Mutating a nanobody against a Halobacteriovoraceae peptidase-domain protein

The target is a peptidase S24/S26A/S26B/S26C domain-containing protein from a Halobacteriovoraceae bacterium, and the binder is a nanobody (VHH). Every structure and outcome here comes from a predictive model, and no binding has been measured.

Target sequence: MKITKEEFNKIKSNFKKPRQVKILTGSMDPFIKAGDRVTIRPFNSEDLKEFDTIVFWQDDKLICHFLYKKEVRSDSLVYHTKGLNSKELDSPVNEEQILGVVTAPTLPSWKKFLMRFIF

Starting nanobody, numbered sequentially rather than by an antibody scheme: EVQLVESGGGLVQPGGSLRLSCAASGRDFSRYDFGWFRQAPGKGRELVASISHDSRIIYYPDSVEGRFTISRDNAKRMVYLQMNSLRAEDTAVYYCAARLADGLYDPKIYWGQGTQVTVSS

This is the structural model for those sequences.
Amino acid sequence: MKITKEEFNKIKSNFKKPRQVKILTGSMDPFIKAGDRVTIRPFNSEDLKEFDTIVFWQDDKLICHFLYKKEVRSDSLVYHTKGLNSKELDSPVNEEQILGVVTAPTLPSWKKFLMRFIF
Amino acid sequence: EVQLVESGGGLVQPGGSLRLSCAASGRDFSRYDFGWFRQAPGKGRELVASISHDSRIIYYPDSVEGRFTISRDNAKRMVYLQMNSLRAEDTAVYYCAARLADGLYDPKIYWGQGTQVTVSS
Repeated sequence: MKITKEEFNKIKSNFKKPRQVKILTGSMDPFIKAGDRVTIRPFNSEDLKEFDTIVFWQDDKLICHFLYKKEVRSDSLVYHTKGLNSKELDSPVNEEQILGVVTAPTLPSWKKFLMRFIF
Repeated sequence: EVQLVESGGGLVQPGGSLRLSCAASGRDFSRYDFGWFRQAPGKGRELVASISHDSRIIYYPDSVEGRFTISRDNAKRMVYLQMNSLRAEDTAVYYCAARLADGLYDPKIYWGQGTQVTVSS
């Protein structure tokens, strides 16, 4: 399903409270499977951590991938994300593209620790 | 950033033991997670032990569980891999690796140059 930039901006401006959404793709399988319902909350950059799962708009669609890296550029933050099953990083993500953060399910701390070395 | 130098490799008979050392130089040793990897000829690198910056999380794959022990000494800025009950399949170049525990702004893994371990009759 394609989502225009204007449609996404309206969705984001109206997204004020946590909600459940259904994940349609398997790019995060087996962590999040196609058909799973996940809980997301509105974006807050101050409480993001490595390997949080974020939902963002890119290429006319919503994508649910791991946060891999933050980068400070001259006047803003740029976020680098990656799917569990992806070989390459996604195109860089600006703050305005981020809809929210997945709060359920989450990876346990030990698995995030292991992923730092093998992901 | 951190620089890593491994030592303690060598030739050992099956059933023997070796202790590998990794000397870490640079700032903030206590902020790093460490791991040991190995790479046999014609194979990819394989994680064989890792230890978190606060030593509260330690991981071993099944292939070495019960035989290998990772430890760290923050005062000496050293990471160790004690290898017991060595087998021929443990023959590899062993690498020390480090990554900031809070690596969201710097997810880079730092690698040493490696030390050869050969287990042979």

The starting design sits across two parts of the target. One is a helical stretch presenting Ser109, Trp110, Phe113, Leu114, Arg116, Phe117 and Ile118. The nanobody covers this largely hydrophobic face with Asp33 of CDR1, framework residues Phe37 and Leu47, Ser50, Ser52, Ile57 and Tyr59 of CDR2, and Ile109 of CDR3. The other is a strand, Leu67 to Lys70, with the nearby loop residues Lys49 and Glu50, where the nanobody's CDR3 places Leu104, Tyr105 and Pro107. Salt bridges join binder Asp33 to target Arg116 and binder Arg99 to target Glu50.

Each design is made from, and compared with, the best one so far, called the reference. Mutations are always in the nanobody.

Design 1. Leu104Gln. In CDR3, Leu104 lies against target Lys49, Glu50, Leu67, Lys69 and Lys70, and its backbone hydrogen-bonds to the backbone of Lys70. Following this mutation, predicted binding is greatly reduced. The model no longer places the nanobody with any certainty. Lysine and glutamate have nonpolar stems beneath their charged tips, and with Leu67 these probably form a niche that suits leucine better than a polar amide. The starting design remains the reference.

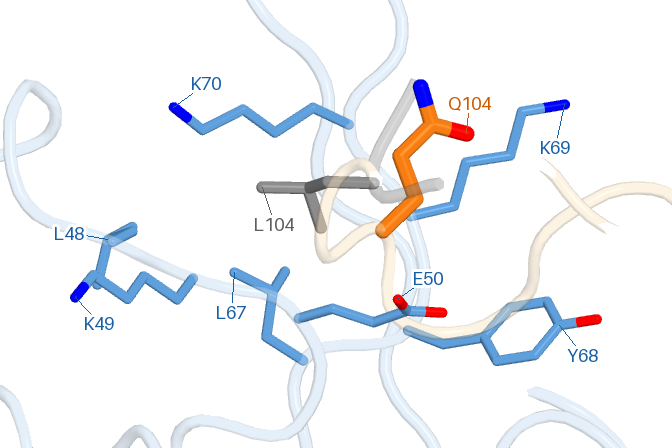
Leu104Gln, laid onto the earlier pose, near target Lys49, Glu50, Leu67, Lys69 and Lys70, with the old side chain gray, the new one orange and target residues blue. These views use one predicted model apiece and draw its polar contacts as dashes; the text counts only contacts that most of the models share.

Design 2. Gly35Leu/Ala101Pro. Gly35 of CDR1 just grazes target Phe117, and the backbone of Ala101 in CDR3 hydrogen-bonds to target Arg116. In this variant, the nanobody's modelled hold on the target is much weaker. No reliable binding geometry emerges. Leucine may crowd Phe117, or proline may bend CDR3 out of shape, and the two effects cannot be separated. Neither mutation is kept.

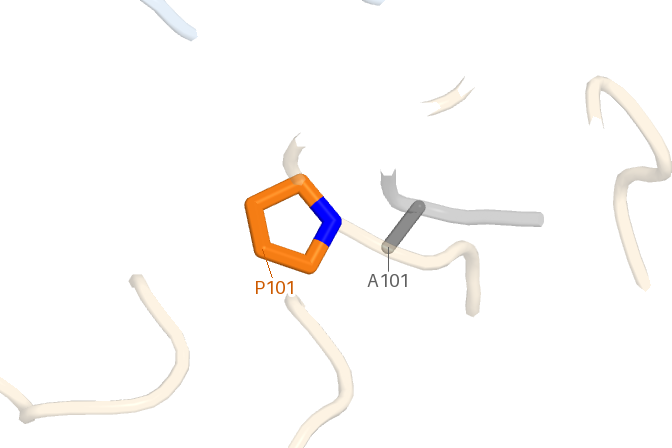
Ala101Pro, with no target residue close enough to be drawn.

Design 3. Gly35Asp. This time the glycine at the edge of target Phe117 changes alone. Predicted affinity stands far below that of the reference. The nanobody again finds no dependable placement. There is probably little room for a side chain here, and a carboxylate would also pay to shed its water beside an aromatic ring. Gly35 stays.

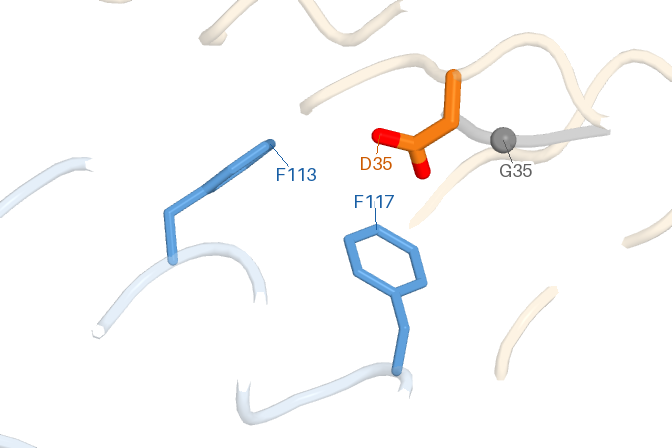
Gly35Asp beside target Phe113 and Phe117.

Design 4. Leu100Gln. Leu100 of CDR3 makes only glancing contact with target Arg116. Assessed in the model, this nanobody performs about like the reference. Gln100 brushes Arg116 just as lightly. The substitution is the same as in design 1, but this leucine is peripheral, so its hydrophobicity probably contributes little. The reference is unchanged.

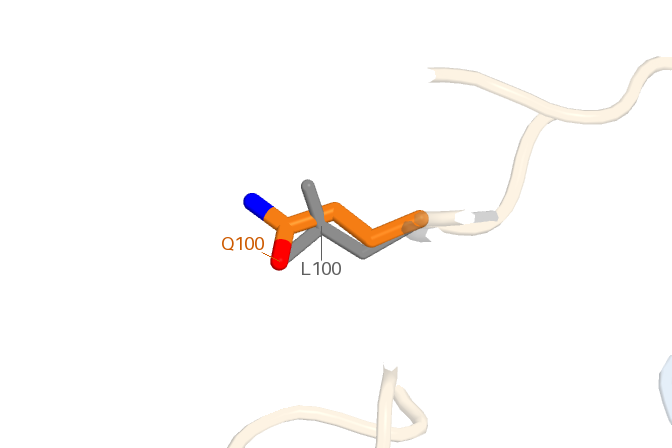
Leu100Gln, with no target residue near enough to appear.

Design 5. Leu104Asp/Tyr105Trp. Leu104 fills the niche between the target's loop and strand, and Tyr105 leans on target Lys70. What follows for predicted binding is severe impairment. The model cannot settle on a complex. As in design 1, a polar group replaces Leu104, and this one would also bring a negative charge near target Glu50. That may be explanation enough, which leaves the effect of tryptophan unknown. Both mutations are dropped.

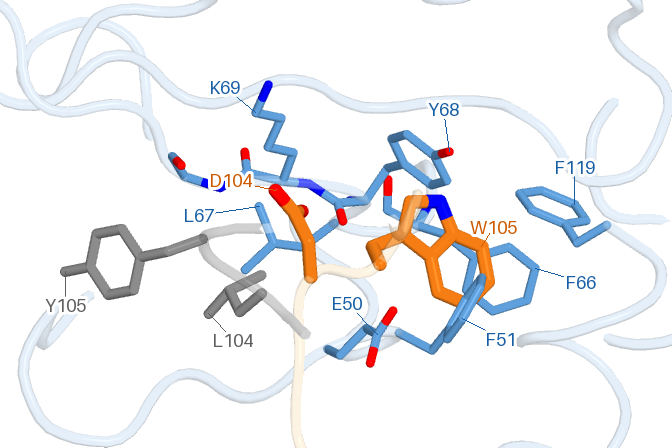
Leu104Asp/Tyr105Trp, laid onto the earlier pose, near target Glu50 and Leu67 to Lys70.

Design 6. Ile109Leu. Ile109, late in CDR3, rests against target Phe117. Introducing leucine increases predicted affinity for the target. Leu109 keeps that contact, and the nanobody's framework Leu47 now reaches Phe117 too. Moving the branch one carbon away from the backbone preserves size and hydrophobicity, and plausibly lets the ring settle more snugly among its neighbors. This design becomes the reference.

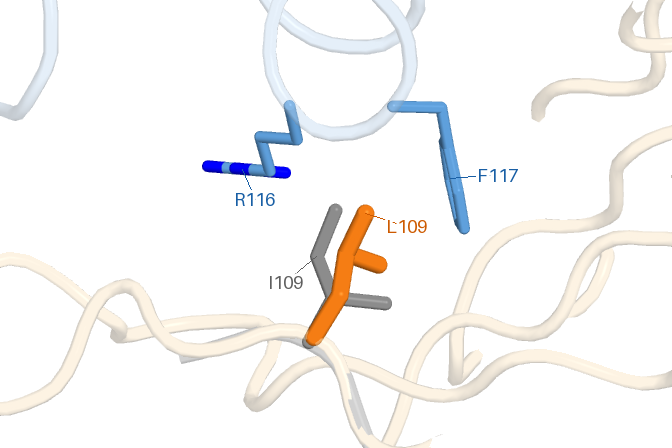
Ile109Leu next to target Arg116 and Phe117.

Design 7. Gly103Pro. Gly103 of CDR3 sits just within reach of target Glu50. Following this mutation, modelled binding is reduced. Pro103 makes no lasting contact with the target. Proline restricts the backbone and has no amide hydrogen to donate, so the loop may need glycine's freedom to approach Glu50. Design 6 remains the reference.

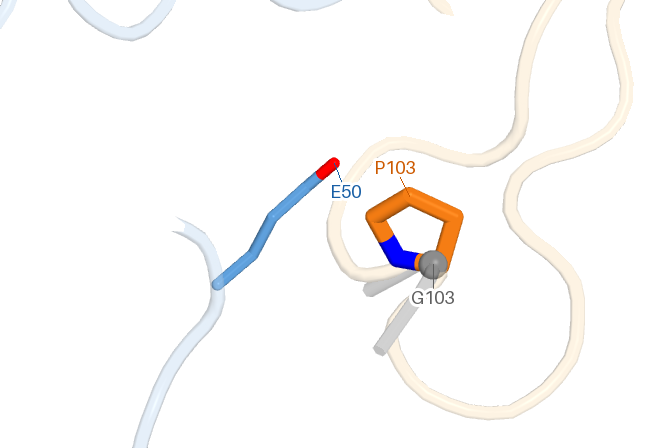
Gly103Pro near target Glu50.

Design 8. Asp28Ser/Asp33Glu. Both are in CDR1: Asp28 has no consistent target contact, while Asp33 touches target Phe113 and Phe117 and forms the salt bridge to Arg116. In this variant, the nanobody's predicted hold is stronger. Ser28 stays clear of the target, and Glu33 keeps the same partners as the aspartate. Elsewhere, binder Leu47 loses Phe117, binder Ala101 loses its hydrogen bond to Arg116, and binder Arg99 comes close to the like charge of Arg116. Glutamate's extra methylene may let it reach Arg116 more comfortably across the rings, although the contacts do not clearly explain the gain and Ser28 may contribute. Both mutations enter the reference.

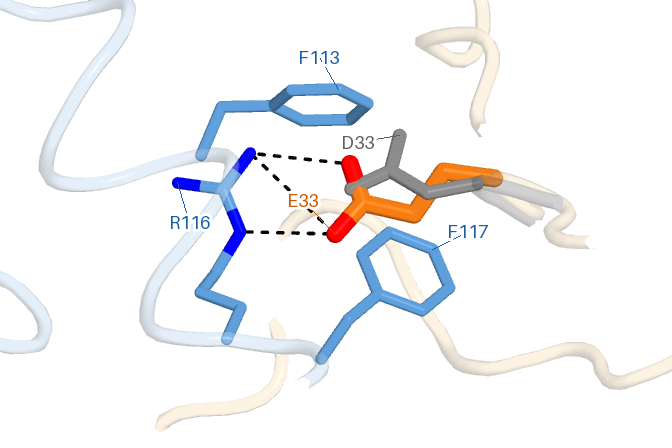
Asp33Glu with target Phe113, Arg116 and Phe117.

Design 9. Ile57Met/Lys108Arg. Ile57 of CDR2 meets target Ser109, Trp110 and Phe113, whereas Lys108 of CDR3 has no regular partner on the target. Computed affinity stands above that of the reference. Met57 keeps Ser109 and Phe113 but gives up Trp110, Arg108 stays off the interface, and binder Leu47 regains Phe117. Flexible, unbranched methionine may fit the helix better, but an indirect effect of the arginine cannot be excluded. Both are carried forward in the new reference.

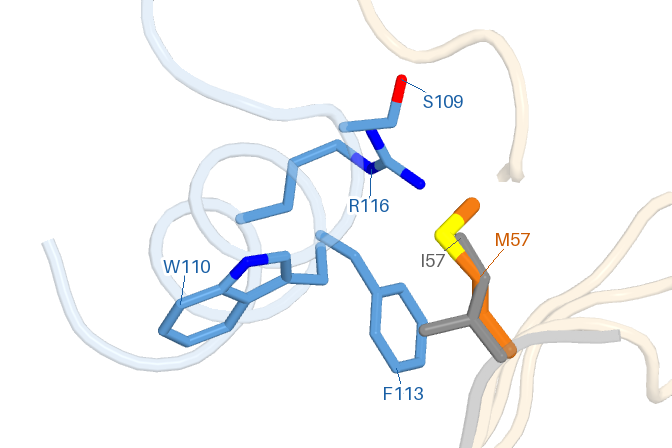
Ile57Met alongside target Ser109, Trp110, Phe113 and Arg116.

Design 10. Tyr59Trp. In the reference, Tyr59 of CDR2 lies over target Phe113 and Leu114. Assessed in the model, the variant performs much like the reference. Trp59 covers the same residues. Either aromatic ring seems adequate for this hydrophobic patch, and the larger one finds no new partner. Tyr59 is retained.

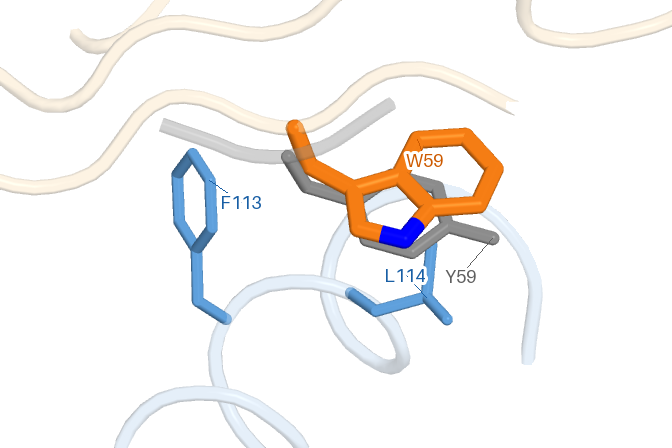
Tyr59Trp against target Phe113 and Leu114.

Design 11. Gly35Ala/Ser52Lys. Gly35 skims target Phe117, and Ser52 of CDR2 contacts target Phe113. The predicted consequence for binding is a large impairment. Ala35 now presses on Phe117 and Lys52 still touches Phe113, but binder Leu47 loses Phe117 and binder Gly103 loses a backbone hydrogen bond that it makes to target Glu50 in the reference. Even a methyl group at 35 may displace the helix, or a long, positive lysine may sit badly on a face that carries Arg116. Neither can be singled out, and neither is kept.

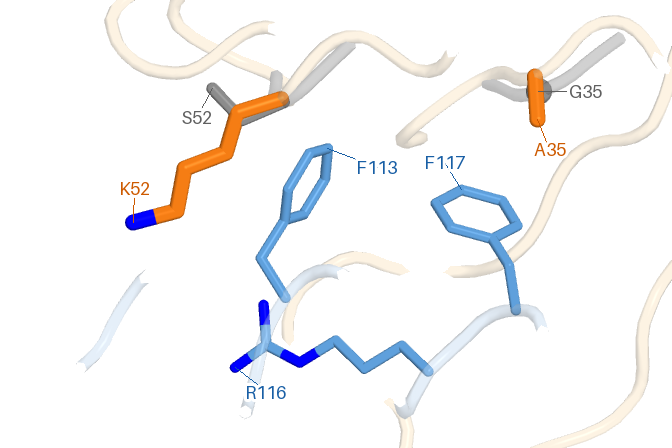
Gly35Ala/Ser52Lys around target Phe113, Arg116 and Phe117.

Design 12. Glu33Asp/Met57Ile. Both positions return to their starting residues, replacing the glutamate that pairs with target Arg116 and the methionine on target Ser109 and Phe113. Introducing these mutations decreases predicted affinity. Asp33 keeps the salt bridge, Ile57 recovers Trp110, and binder Ala101 again hydrogen-bonds to Arg116. Binder Arg99 moves away from the charge of Arg116 but also leaves Phe117. Since Ser28 and Arg108 are still present, at least one of Glu33 and Met57 appears to matter, perhaps by improving how the helix seats. Design 9 remains the reference.

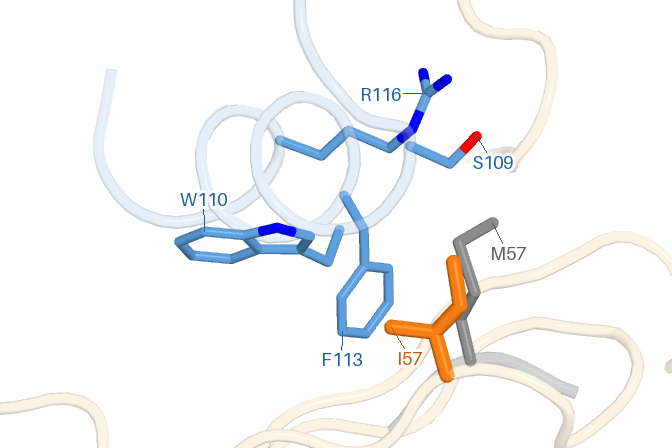
Met57Ile beside target Ser109, Trp110, Phe113 and Arg116.

Design 13. Gly35Tyr/Gly103Arg. The first glycine borders target Phe117, and the second hydrogen-bonds through its backbone to target Glu50. Following these mutations, predicted binding is sharply reduced. The model offers no trustworthy arrangement of the two proteins. Tyrosine could well collide with the helix, in keeping with the idea that position 35 is cramped, though arginine may also disturb CDR3. Both glycines stay.

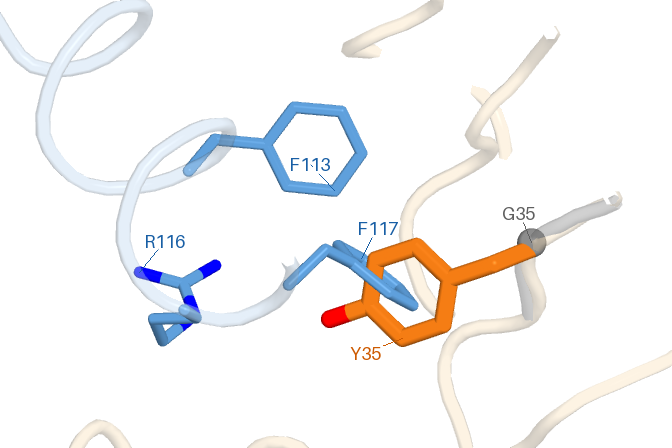
Gly35Tyr, laid onto the earlier pose, by target Phe113, Arg116 and Phe117.

Design 14. Ala101Val/Tyr105Phe. Ala101 now only brushes target Glu50 and Arg116, and Tyr105 rests on target Lys70. In this variant, the nanobody's computed hold is weaker. Val101 remains marginal, while Phe105 keeps Lys70 and adds target Leu77. The contacts do not account for the loss. Branched valine may strain the loop, or the tyrosine hydroxyl may be useful near this charged strand. The reference stands.

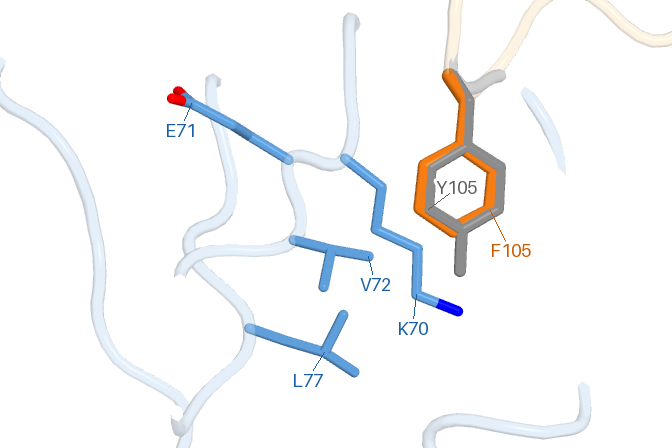
Tyr105Phe near target Lys70, Glu71, Val72 and Leu77.

Design 15. Arg99His/Gly103Arg. Arg99 of CDR3 forms a salt bridge with target Glu50 and lies along Arg116 and Phe117, while the Gly103 backbone also engages Glu50. Predicted affinity stands far below that of the reference. His99 retains only the contact with Arg116, and Arg103 hardly reaches Glu50. Shorter, mostly neutral histidine relieves the like-charge pairing with Arg116 but gives up the salt bridge, which the new arginine does not replace. Losing both links to Glu50 is the likely cost, though each mutation's share is unknown. Neither is adopted.

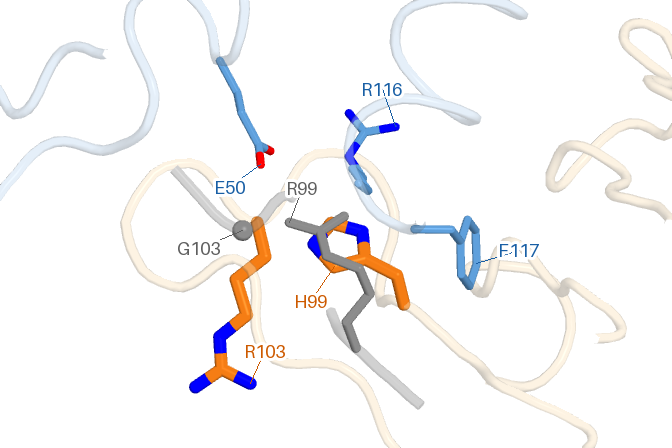
Arg99His/Gly103Arg with target Glu50, Arg116 and Phe117.

Design 16. Glu33Tyr/Tyr105Phe. Glu33 touches target Phe113 and Phe117 and pairs with Arg116, and Tyr105 contacts target Lys70. Assessed in the model, this nanobody underperforms the reference. Tyr33 touches the same helix residues but cannot form the salt bridge, and Phe105 stays on Lys70. Binder Ala101 regains its hydrogen bond to Arg116, while binder Arg99 leaves Phe117. The missing acid is a plausible cause, but Tyr105Phe also appears in design 14 and may share the blame. Both mutations are discarded.

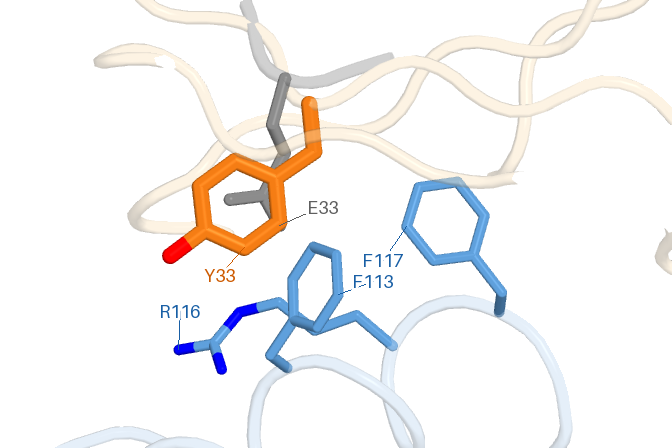
Glu33Tyr facing target Phe113, Arg116 and Phe117.

The best design overall is design 9, which carries Asp28Ser/Asp33Glu/Ile57Met/Lys108Arg/Ile109Leu. It is predicted to bind far better than the starting nanobody, with moderate confidence in the modelled interface.

Final sequence: EVQLVESGGGLVQPGGSLRLSCAASGRSFSRYEFGWFRQAPGKGRELVASISHDSRMIYYPDSVEGRFTISRDNAKRMVYLQMNSLRAEDTAVYYCAARLADGLYDPRLYWGQGTQVTVSS

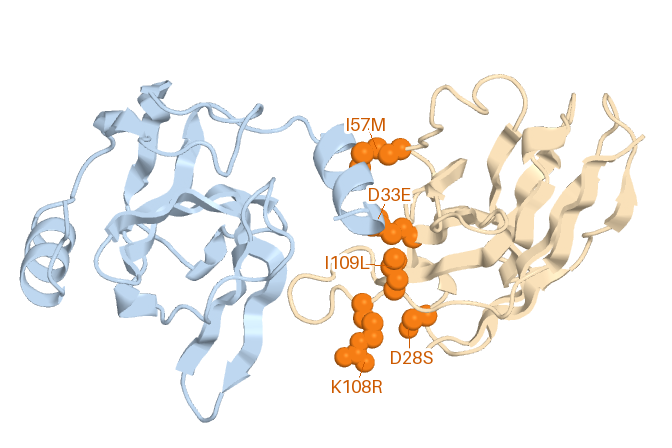
The final complex, with the target pale blue, the nanobody pale orange and the side chains that differ from the start as orange spheres.

On the target's helix, the predictions favor a close, mostly nonpolar fit around Phe113 and Phe117. Binder Phe37, Leu47 and Leu109 surround Phe117, with leucine preferred to isoleucine at 109. Small serines at binder positions 50 and 52 meet Phe113, as does either tyrosine or tryptophan at 59. An acid at binder position 33 pairs with target Arg116, and Glu33 with Met57 is favored over Asp33 with Ile57.

At the target's strand and loop, the predictions favor binder Leu104 among the nonpolar stems, with its backbone bonded to Lys70 and Tyr105 beside it. Target Glu50 is best served by the nanobody's Arg99 and a flexible Gly103. Binder position 100 tolerates a polar residue, and nothing shows that Ser28 or Arg108 helps on its own.

The predictions argue against a polar residue at 104, proline at 103, and giving up either salt bridge, though those losses occur only in paired mutations. They also favor leaving position 35 as glycine: every design with a side chain there fares far worse, although only aspartate is tested alone. The predicted gains at this interface come from modest changes of shape that preserve the existing chemistry.